Substitutions in an antibody Fv modelled against a Pseudomonas NIPSNAP family protein

The target is a NIPSNAP family containing protein from Pseudomonas, or possibly one domain of it. The site comprises a helix near the C-terminus, the loop and strand that follow it, and a few neighbouring residues. All structures and outcomes here are computed, and none rests on a binding measurement.

Target sequence: MITCHVKYIVDPFQLPAFEAYSRQWIGLVTRMGGQHHGYFLPAEGANNIAYCLFSFPSLAAYEQYRRQAETDPECIAAVATATEQRFILSYERSFLKPLLG

Starting Fv: VH: DVQLQESGPGLVKPSQSLSLTCSVTGYSITSGYVWSWIRQFPGNKLEWMGYISPRGKTSFNPSLKSRFSITRDTSKNQFFLKLNSVTTEDTATYYCTREELFNIAFAFWGQGTSVTVSS VL: DIQLTQTTSSLSASLGDRVTISCRASQDINGAVNWYQQKPDGTVKLLIYYASNLHSGVPSRFTASGSGRDYSLAISNLEQEDIATYFCQQYGRRSFTFGGGTKLEIK

The predicted pose of the binder on its target:
């Protein structure tokens, strides 16, 4: 089991657009065999940082998901919308070993 | 893997139009990336001019008057800059670039093409 | 528009030195700054994105830091190939502006 952690730097004036994107990706990751643990949006403190976490059985399964997403029409449309509206300013992806109890 | 190559005239007369082509290999210009034109004036000042998005939406530097357009030909995997009514102040080296996905940074640059506007 | 100032336009140093190049924004850009290297032949490469992240393939002797309005790029153990002009660039508010550049020469 491997967990993908993503830290987003978002445009704080476009948080509703980022939220819509996030809801879409919870469904997309799940449809492609991932377990999504959710998005975590700004609440107190910094107004421009968000996180998400989702898991796959292995890095190989994650890589297969990435290849599928590159040709999936819904994934392509979601990425193009985010790219064109620029509500994501930067992101950093890390792969972690989950310790869940 | 991605390579960008600018082409166009090196010399243009004032009041004419400047047309530049960026030829892209290694990735489709519709693959979720943003493609930009950046110019560098004599004296090294860099200026972002504008971009074209994966679905063909354009955005321009608000400091520039709308004397130019950015278009594309997806079948040739090329995008273009056309700058109308040029003056000697448009003399520069012109670069085409690609941003990283979700990291707004110009990660890939062409070699640049020098354009002189002179009578 | 957000203006970026690189107060040092030219810098001379010796091989093996450590140098620091400064960039100051006219307003808070909250880390939305990138750094580029332009070689004498005109070739441009991304070094650093979002204030401090090293771009893939860039040597670890390049580091960067900063917050708010003040940012810097540091180069340790200078090598001959580091002869270049270095630019900061901001993307904080729907515009992209560059610093004036800092030309690094090796004595």
């Amino acid at each position: 089991m491997i967990t993908c952690h993503v830290k987003y730097i978002v445009d704080p004036f476009q948080l509703p657009a980022f939220e819509a994107y996030s809801r879409q990706w919870i469904g997309l990751v799940t449809r492609m065999g991932g377990q999504h643990h959710g998005y975590f949006l700004p609440a107190e403190g910094a107004n421009n940082i968000a996180y998400c976490l989702f898991s796959f059985p292995s890095l190989a399964a994650y890589e297969q998901y990435r290849r599928q997403a590159e040709t999936d029409p819904e994934c392509i449309a979601a990425v193009a919308t985010a790219t064109e509206q620029r509500f994501i300013l930067s992101y950093e992806r890390s792969f972690l070993k989950p310790l869940l109890g | 893997d991605v390579q960008l190559q600018e082409s166009g005239p090196g010399l243009v007369k004032p009041s004419q139009s400047l047309s530049l082509t960026c030829s892209v290999t290694g990735y489709s210009i519709t693959s979720g990336y943003v493609w930009s034109w950046i110019r560098q004036f004599p004296g090294n000042k860099l200026e972002w001019m504008g971009y074209i998005s994966p679905r063909g939406k354009t955005s321009f530097n608000p400091s520039l008057k709308s004397r130019f357009s950015i278009t594309r030909d997806t079948s040739k995997n090329q995008f273009f800059l056309k700058l109308n009514s040029v003056t000697t102040e448009d003399t520069a080296t012109y670069y085409c670039t690609r941003e990283e996905l979700f990291n707004i940074a110009f990660a890939f640059w062409g070699q640049g093409t020098s354009v002189t506007v002179s009578s | 528009d957000i203006q970026l100032t690189q107060t040092t336009s030219s810098l001379s140093a010796s091989l093996g030195d450590r140098v620091t190049i400064s960039c100051r924004a006219s307003q808070d850009i909250n880390g939305a700054v990138n750094w580029y290297q332009q070689k004498p032949d005109g070739t441009v490469k991304l070094l650093i994105y979002y204030a401090s992240n090293l771009h893939s393939g860039v040597p670890s002797r390049f580091t960067a830091s900063g917050s708010g309005r003040d940012y810097s790029l540091a180069i340790s153990n200078l090598e001959q190939e580091d002869i270049a002009t270095y630019f900061c660039q901001q993307y904080g508010r729907r515009s992209f502006t560059f610093g004036g550049g800092t030309k690094l020469e090796i004595k």

HC and LC denote the heavy and light chains, each numbered sequentially. Initially, HC CDR-H1 and CDR-H2 meet the target helix around T83 and E84, while CDR-H3 reaches from target V79 across R86 to the strand at L89 to Y91, where the LC also sits. Each mutant is compared with its parent, the best design so far, and its substitutions are kept only if it replaces that parent.

The first mutant is HC K57->N, in CDR-H2, where the lysine only grazes target E84. Against the target, this variant shows no predicted change in affinity. The asparagine is just as distant, suggesting that the lysine's charge contributes little.

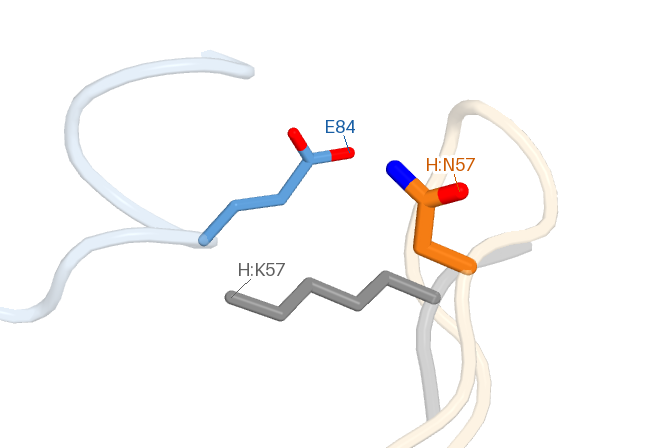
HC K57->N beside target E84, with the old side chain gray, the new one orange and the target blue. Each close-up shows one of several predicted models, with close polar atoms joined by dashes; a bond that most other predictions lack is treated as absent in the text.

LC N30->I replaces a CDR-L1 residue in faint contact with target N48. Grafting it onto the parent leaves the modelled grip about the same. The isoleucine brushes target P12, N48 and L89, apparently too lightly to bury much nonpolar surface.

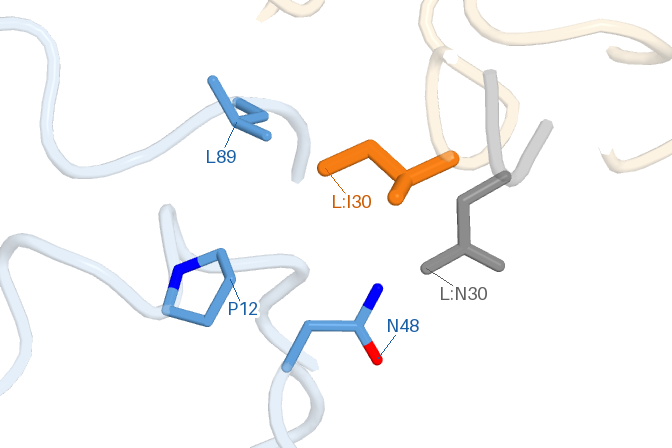
LC N30->I with target P12, N48 and L89.

LC A32->L alters a CDR-L1 alanine with no consistent target contact. The predicted effect on binding is an improvement, and this mutant becomes the parent. The leucine packs against target L89, probably filling a hydrophobic gap that a methyl group cannot span.

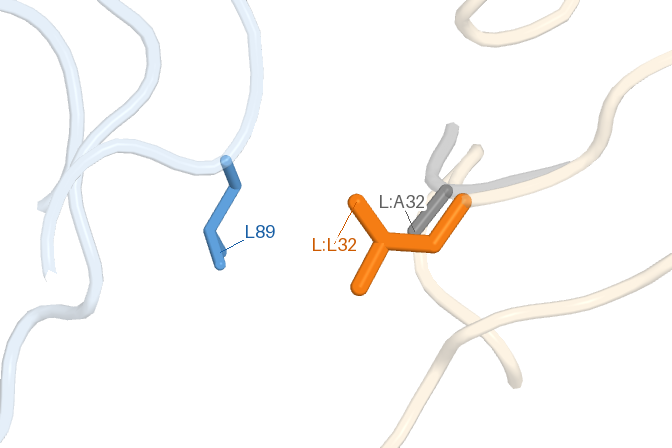
LC A32->L with target L89.

LC Y50->S removes a CDR-L2 ring that rests on target I9 and S90. The variant shows a large loss in predicted affinity. The serine hydrogen-bonds to target S90 but gives up the packing, and one small polar contact seems a poor exchange for covering a nonpolar patch.

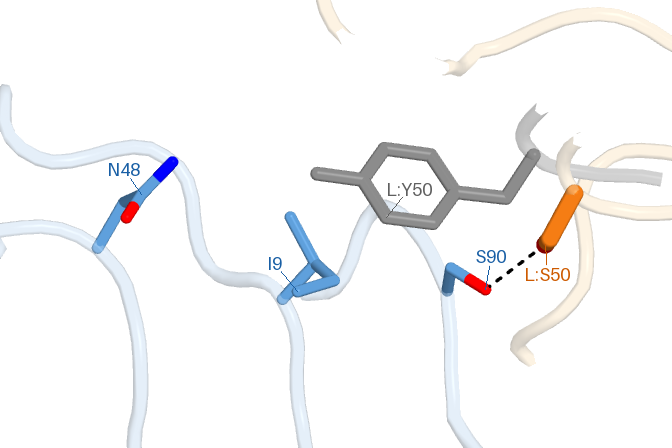
LC Y50->S with target I9, N48 and S90.

HC V34->G strips a CDR-H1 side chain lying at the margin of target T83 and R86. It loosens the modelled grip. The glycine still skims T83, but HC Y51 loses its hydrogen bond to target R86, and HC R55 loses packing and a backbone hydrogen bond with target E84. The valine may therefore serve to brace CDR-H2.

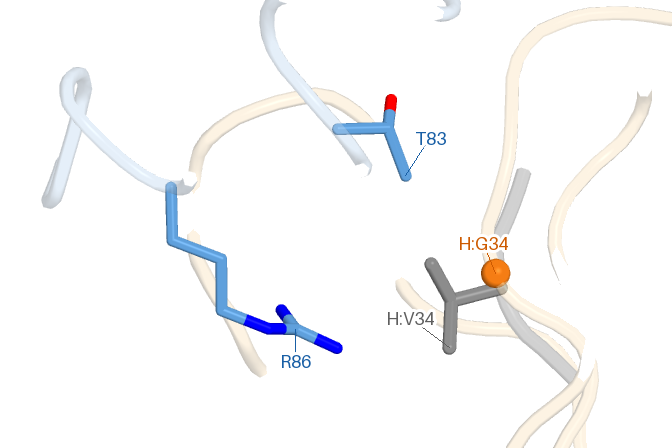
HC V34->G with target T83 and R86.

HC S53->G + K57->Y changes two CDR-H2 residues near target E84, which the serine hydrogen-bonds to and packs against and the lysine hardly reaches. The predicted effect is a large reduction in binding. The tyrosine packs against E84, but the glycine nearly loses touch, and HC F102 leaves target Y21. The missing hydrogen bond is a plausible cause, although the two substitutions cannot be separated.

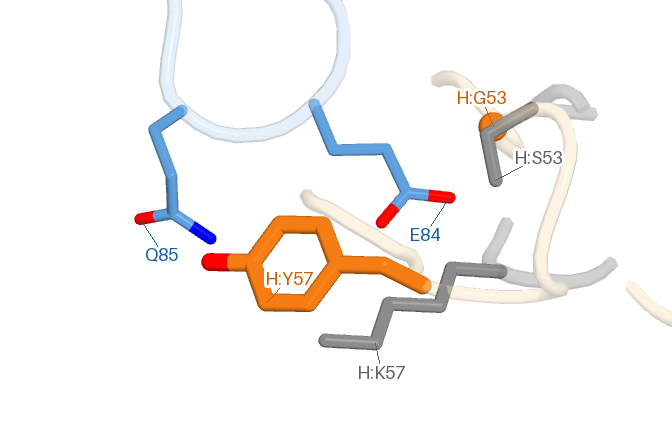
HC S53->G + K57->Y with target E84 and Q85.

HC K57->R + N103->Q lengthens that peripheral lysine and a CDR-H3 asparagine that hydrogen-bonds to target S90 and the backbone of target Y91. Predicted affinity is essentially unchanged. The arginine forms a salt bridge with target E84, and the glutamine keeps both hydrogen bonds while packing against target Y91. HC F102 again leaves target Y21, but the contacts do not clearly explain why the additions bring no benefit.

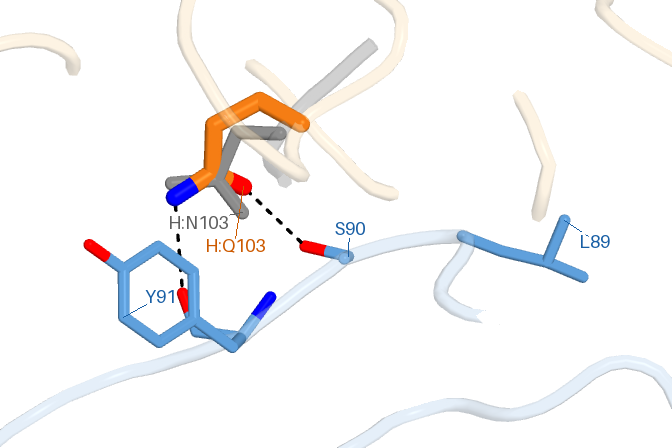
HC N103->Q with target L89, S90 and Y91.

HC Y51->W + E99->W replaces two partners of target R86: a CDR-H2 tyrosine that packs against it and hydrogen-bonds to it, and a CDR-H3 glutamate that pairs with its charge. Grafting these onto the parent greatly weakens the predicted grip, and no reliable binding arrangement emerges. Two indoles probably crowd the arginine while leaving its charge unanswered, though neither can be blamed alone.

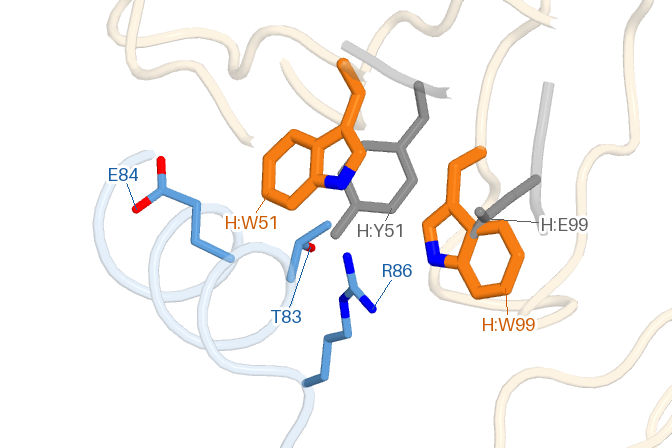
HC Y51->W + E99->W with target T83, E84 and R86.

LC L32->W enlarges the leucine that lies against target L89. The computed effect is a reduction in binding. The tryptophan still packs there, but the hydrogen bond from HC Y51 to target R86 disappears. With leucine outperforming both alanine and tryptophan, the space appears to suit a medium-sized hydrophobe.

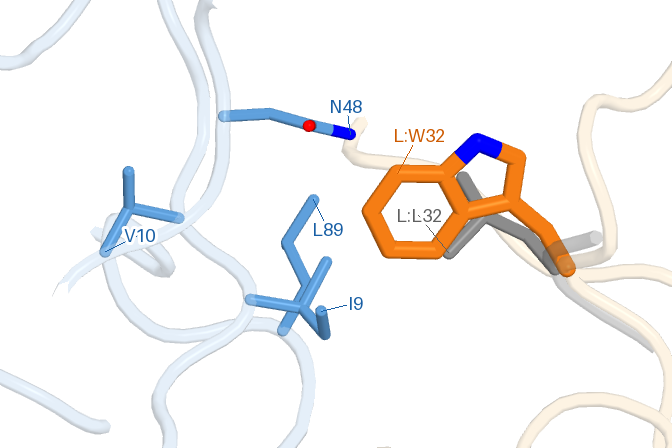
LC L32->W with target I9, V10, N48 and L89.

HC F102->R alters the CDR-H3 residue nestled among target Y21, V79, A82, I88 and Y91, its backbone hydrogen-bonded to that of target S90. Predicted affinity falls sharply, and the Fv cannot be placed with confidence. The likely cost is burying a charge in a largely nonpolar pocket between helix and strand.

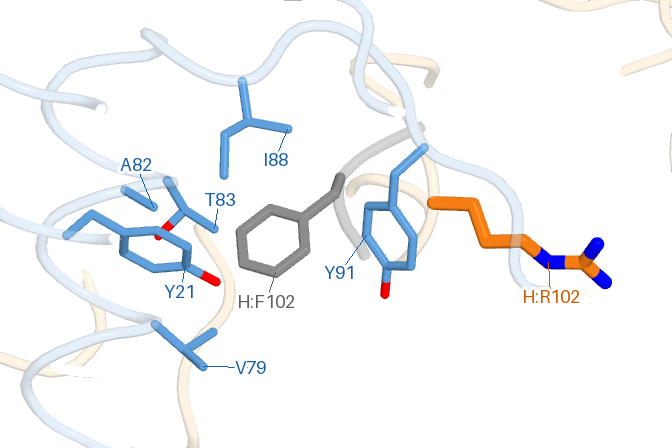
HC F102->R with target Y21, V79, A82, T83, I88 and Y91.

HC V34->K + K57->R changes the valine bordering target T83 and R86 and the lysine bordering target E84. The modelled grip is far weaker, and the placement of the Fv is uncertain. Since HC R57 is tolerated in an earlier pair, suspicion falls on HC K34, which would bring a long, positive side chain close to target R86.

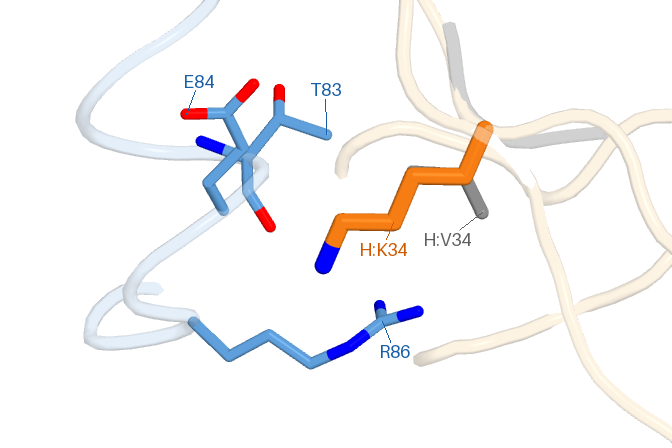
HC V34->K overlaid on the parent's pose, with target T83, E84 and R86.

HC R55->Y + N103->R acts at both ends of the site. The CDR-H2 arginine packs against target A80 and E84, hydrogen-bonds to T81, and makes a salt bridge and a backbone hydrogen bond with E84; the asparagine bonds to target S90 and Y91. The predicted effect is an improvement, and both substitutions enter the parent. HC Y55 retains those contacts except the salt bridge. HC R103 gives up target S90, keeps the bond to the Y91 backbone, packs against that residue and forms a salt bridge with target E92. Nearby, framework LC Y49 engages target E92, while HC P54 settles on target T83. The wider interface may explain the gain, which belongs to the pair.

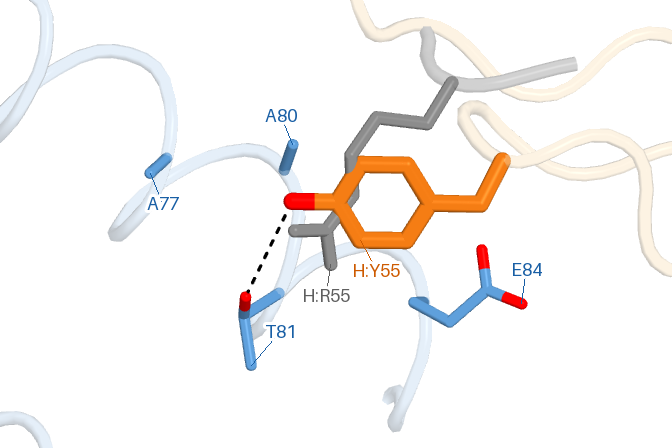
HC R55->Y with target A77, A80, T81 and E84.

HC G32->V adds a side chain in CDR-H1, where the parent's glycine now only skims target T83. The variant gains predicted affinity and becomes the parent. The valine packs against target V79 and A80 and makes a backbone hydrogen bond to T83. A compact hydrophobe seems well matched to this nonpolar face of the helix.

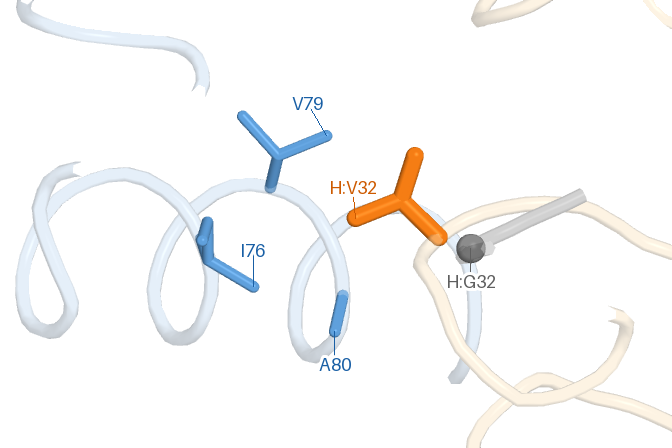
HC G32->V with target I76, V79 and A80.

HC S53->R replaces the serine hydrogen-bonded to target E84. The modelled grip stays about the same. The arginine packs against E84 and bonds to its backbone, without a salt bridge. HC Y51 and I104 gain hydrogen bonds to target R86 and L89, respectively, while LC Y91 loses its hold on L89, so the changes may offset one another.

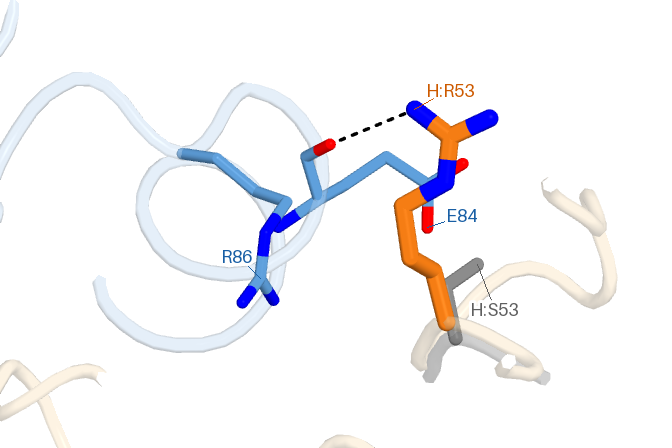
HC S53->R with target E84 and R86.

HC F102->L puts an aliphatic side chain where the ring fills the pocket between target helix and strand. The predicted effect is neutral. The leucine loses target Y21 and the backbone bond with S90 but still packs against V79, A82, I88 and Y91. Nonpolar bulk appears to matter more here than aromaticity.

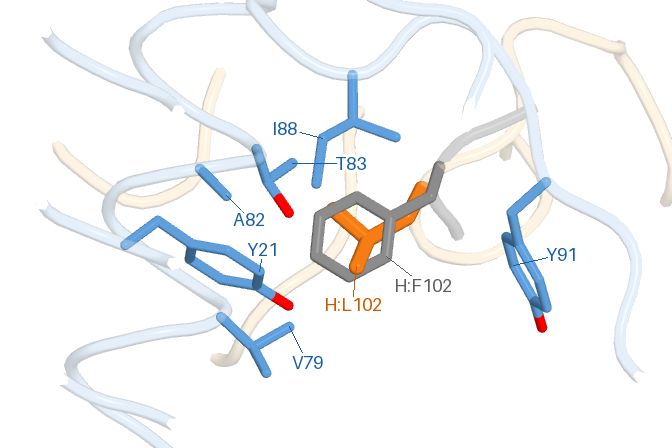
HC F102->L with target Y21, V79, A82, T83, I88 and Y91.

HC L101->G + F102->H changes the same pocket residue and its CDR-H3 neighbour, which lies against target V79. The variant suffers a large predicted loss in affinity, with no dependable model of the complex. Glycine removes packing and adds flexibility, while histidine brings polarity to the pocket; either or both could be responsible.

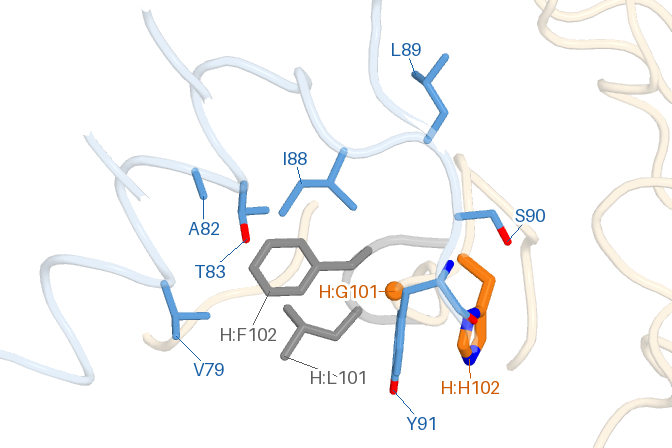
HC L101->G + F102->H overlaid on the parent's pose, with target V79, A82, T83, I88, L89, S90 and Y91.

LC N53->Q extends a CDR-L2 residue that scarcely reaches target E92. Grafting it onto the parent makes no real difference to predicted binding. The glutamine packs against E92, but this contact is probably too peripheral to matter.

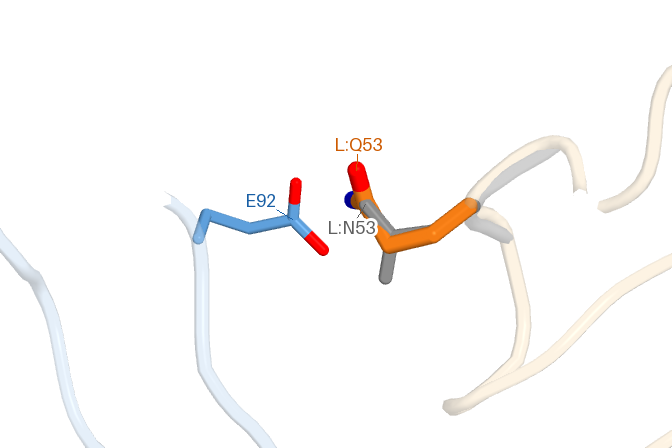
LC N53->Q with target E92.

HC Y55->M replaces the tyrosine that covers target A80, T81 and E84, with hydrogen bonds to the latter two. The computed effect is neutral. The methionine keeps the T81 and E84 packing and the backbone bond but loses the A80 contact and the bond to T81, while LC R93 gains contact with target F13. Neither the ring nor its hydroxyl seems essential.

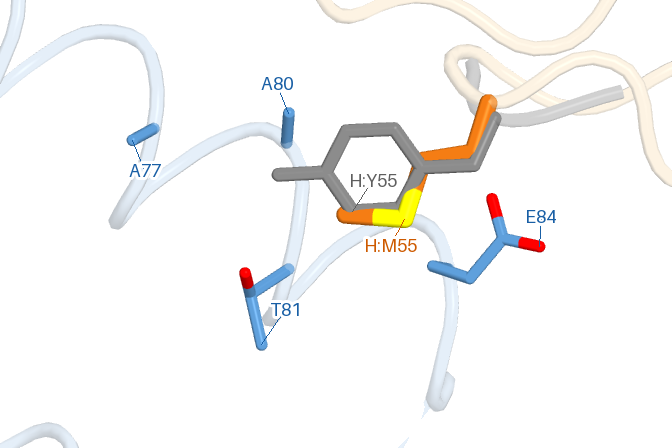
HC Y55->M with target A77, A80, T81 and E84.

The best design overall carries LC A32->L and HC G32->V + R55->Y + N103->R. It is predicted to bind far better than the starting Fv, and its interface is modelled with confidence.

Final Fv: VH: DVQLQESGPGLVKPSQSLSLTCSVTGYSITSVYVWSWIRQFPGNKLEWMGYISPYGKTSFNPSLKSRFSITRDTSKNQFFLKLNSVTTEDTATYYCTREELFRIAFAFWGQGTSVTVSS VL: DIQLTQTTSSLSASLGDRVTISCRASQDINGLVNWYQQKPDGTVKLLIYYASNLHSGVPSRFTASGSGRDYSLAISNLEQEDIATYFCQQYGRRSFTFGGGTKLEIK

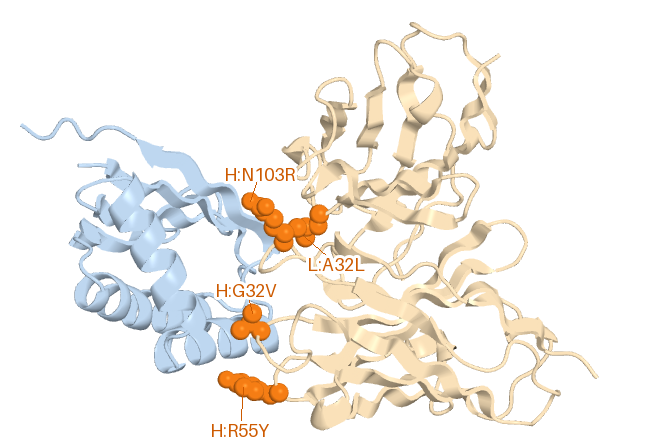
The final complex, with the target pale blue, the Fv pale orange and side chains that differ from the start as orange spheres.

The predictions favor a binder that covers this target's nonpolar surfaces with well-sized side chains. HC 102 needs a substantial hydrophobe, phenylalanine or leucine, in the pocket lined by target V79, A82, I88 and Y91, with HC L101 alongside. Valine at HC 32 suits target V79 and A80, leucine at LC 32 suits target L89, and tyrosine at LC 50 covers target I9 and S90.

Around the target's charged residues, the favored arrangement keeps HC Y51 and E99 at R86 and a hydrogen-bond donor at HC 53 for E84. Tyrosine or methionine at HC 55 lies along the helix, in combination with HC R103 reaching target E92. The models argue against charge or polarity in the pocket, shrinking LC Y50 or HC V34, tryptophan at LC 32, paired tryptophans around target R86, and probably lysine at HC 34. Added contacts at the rim, from HC 57, LC 30 or LC 53, bring no predicted benefit.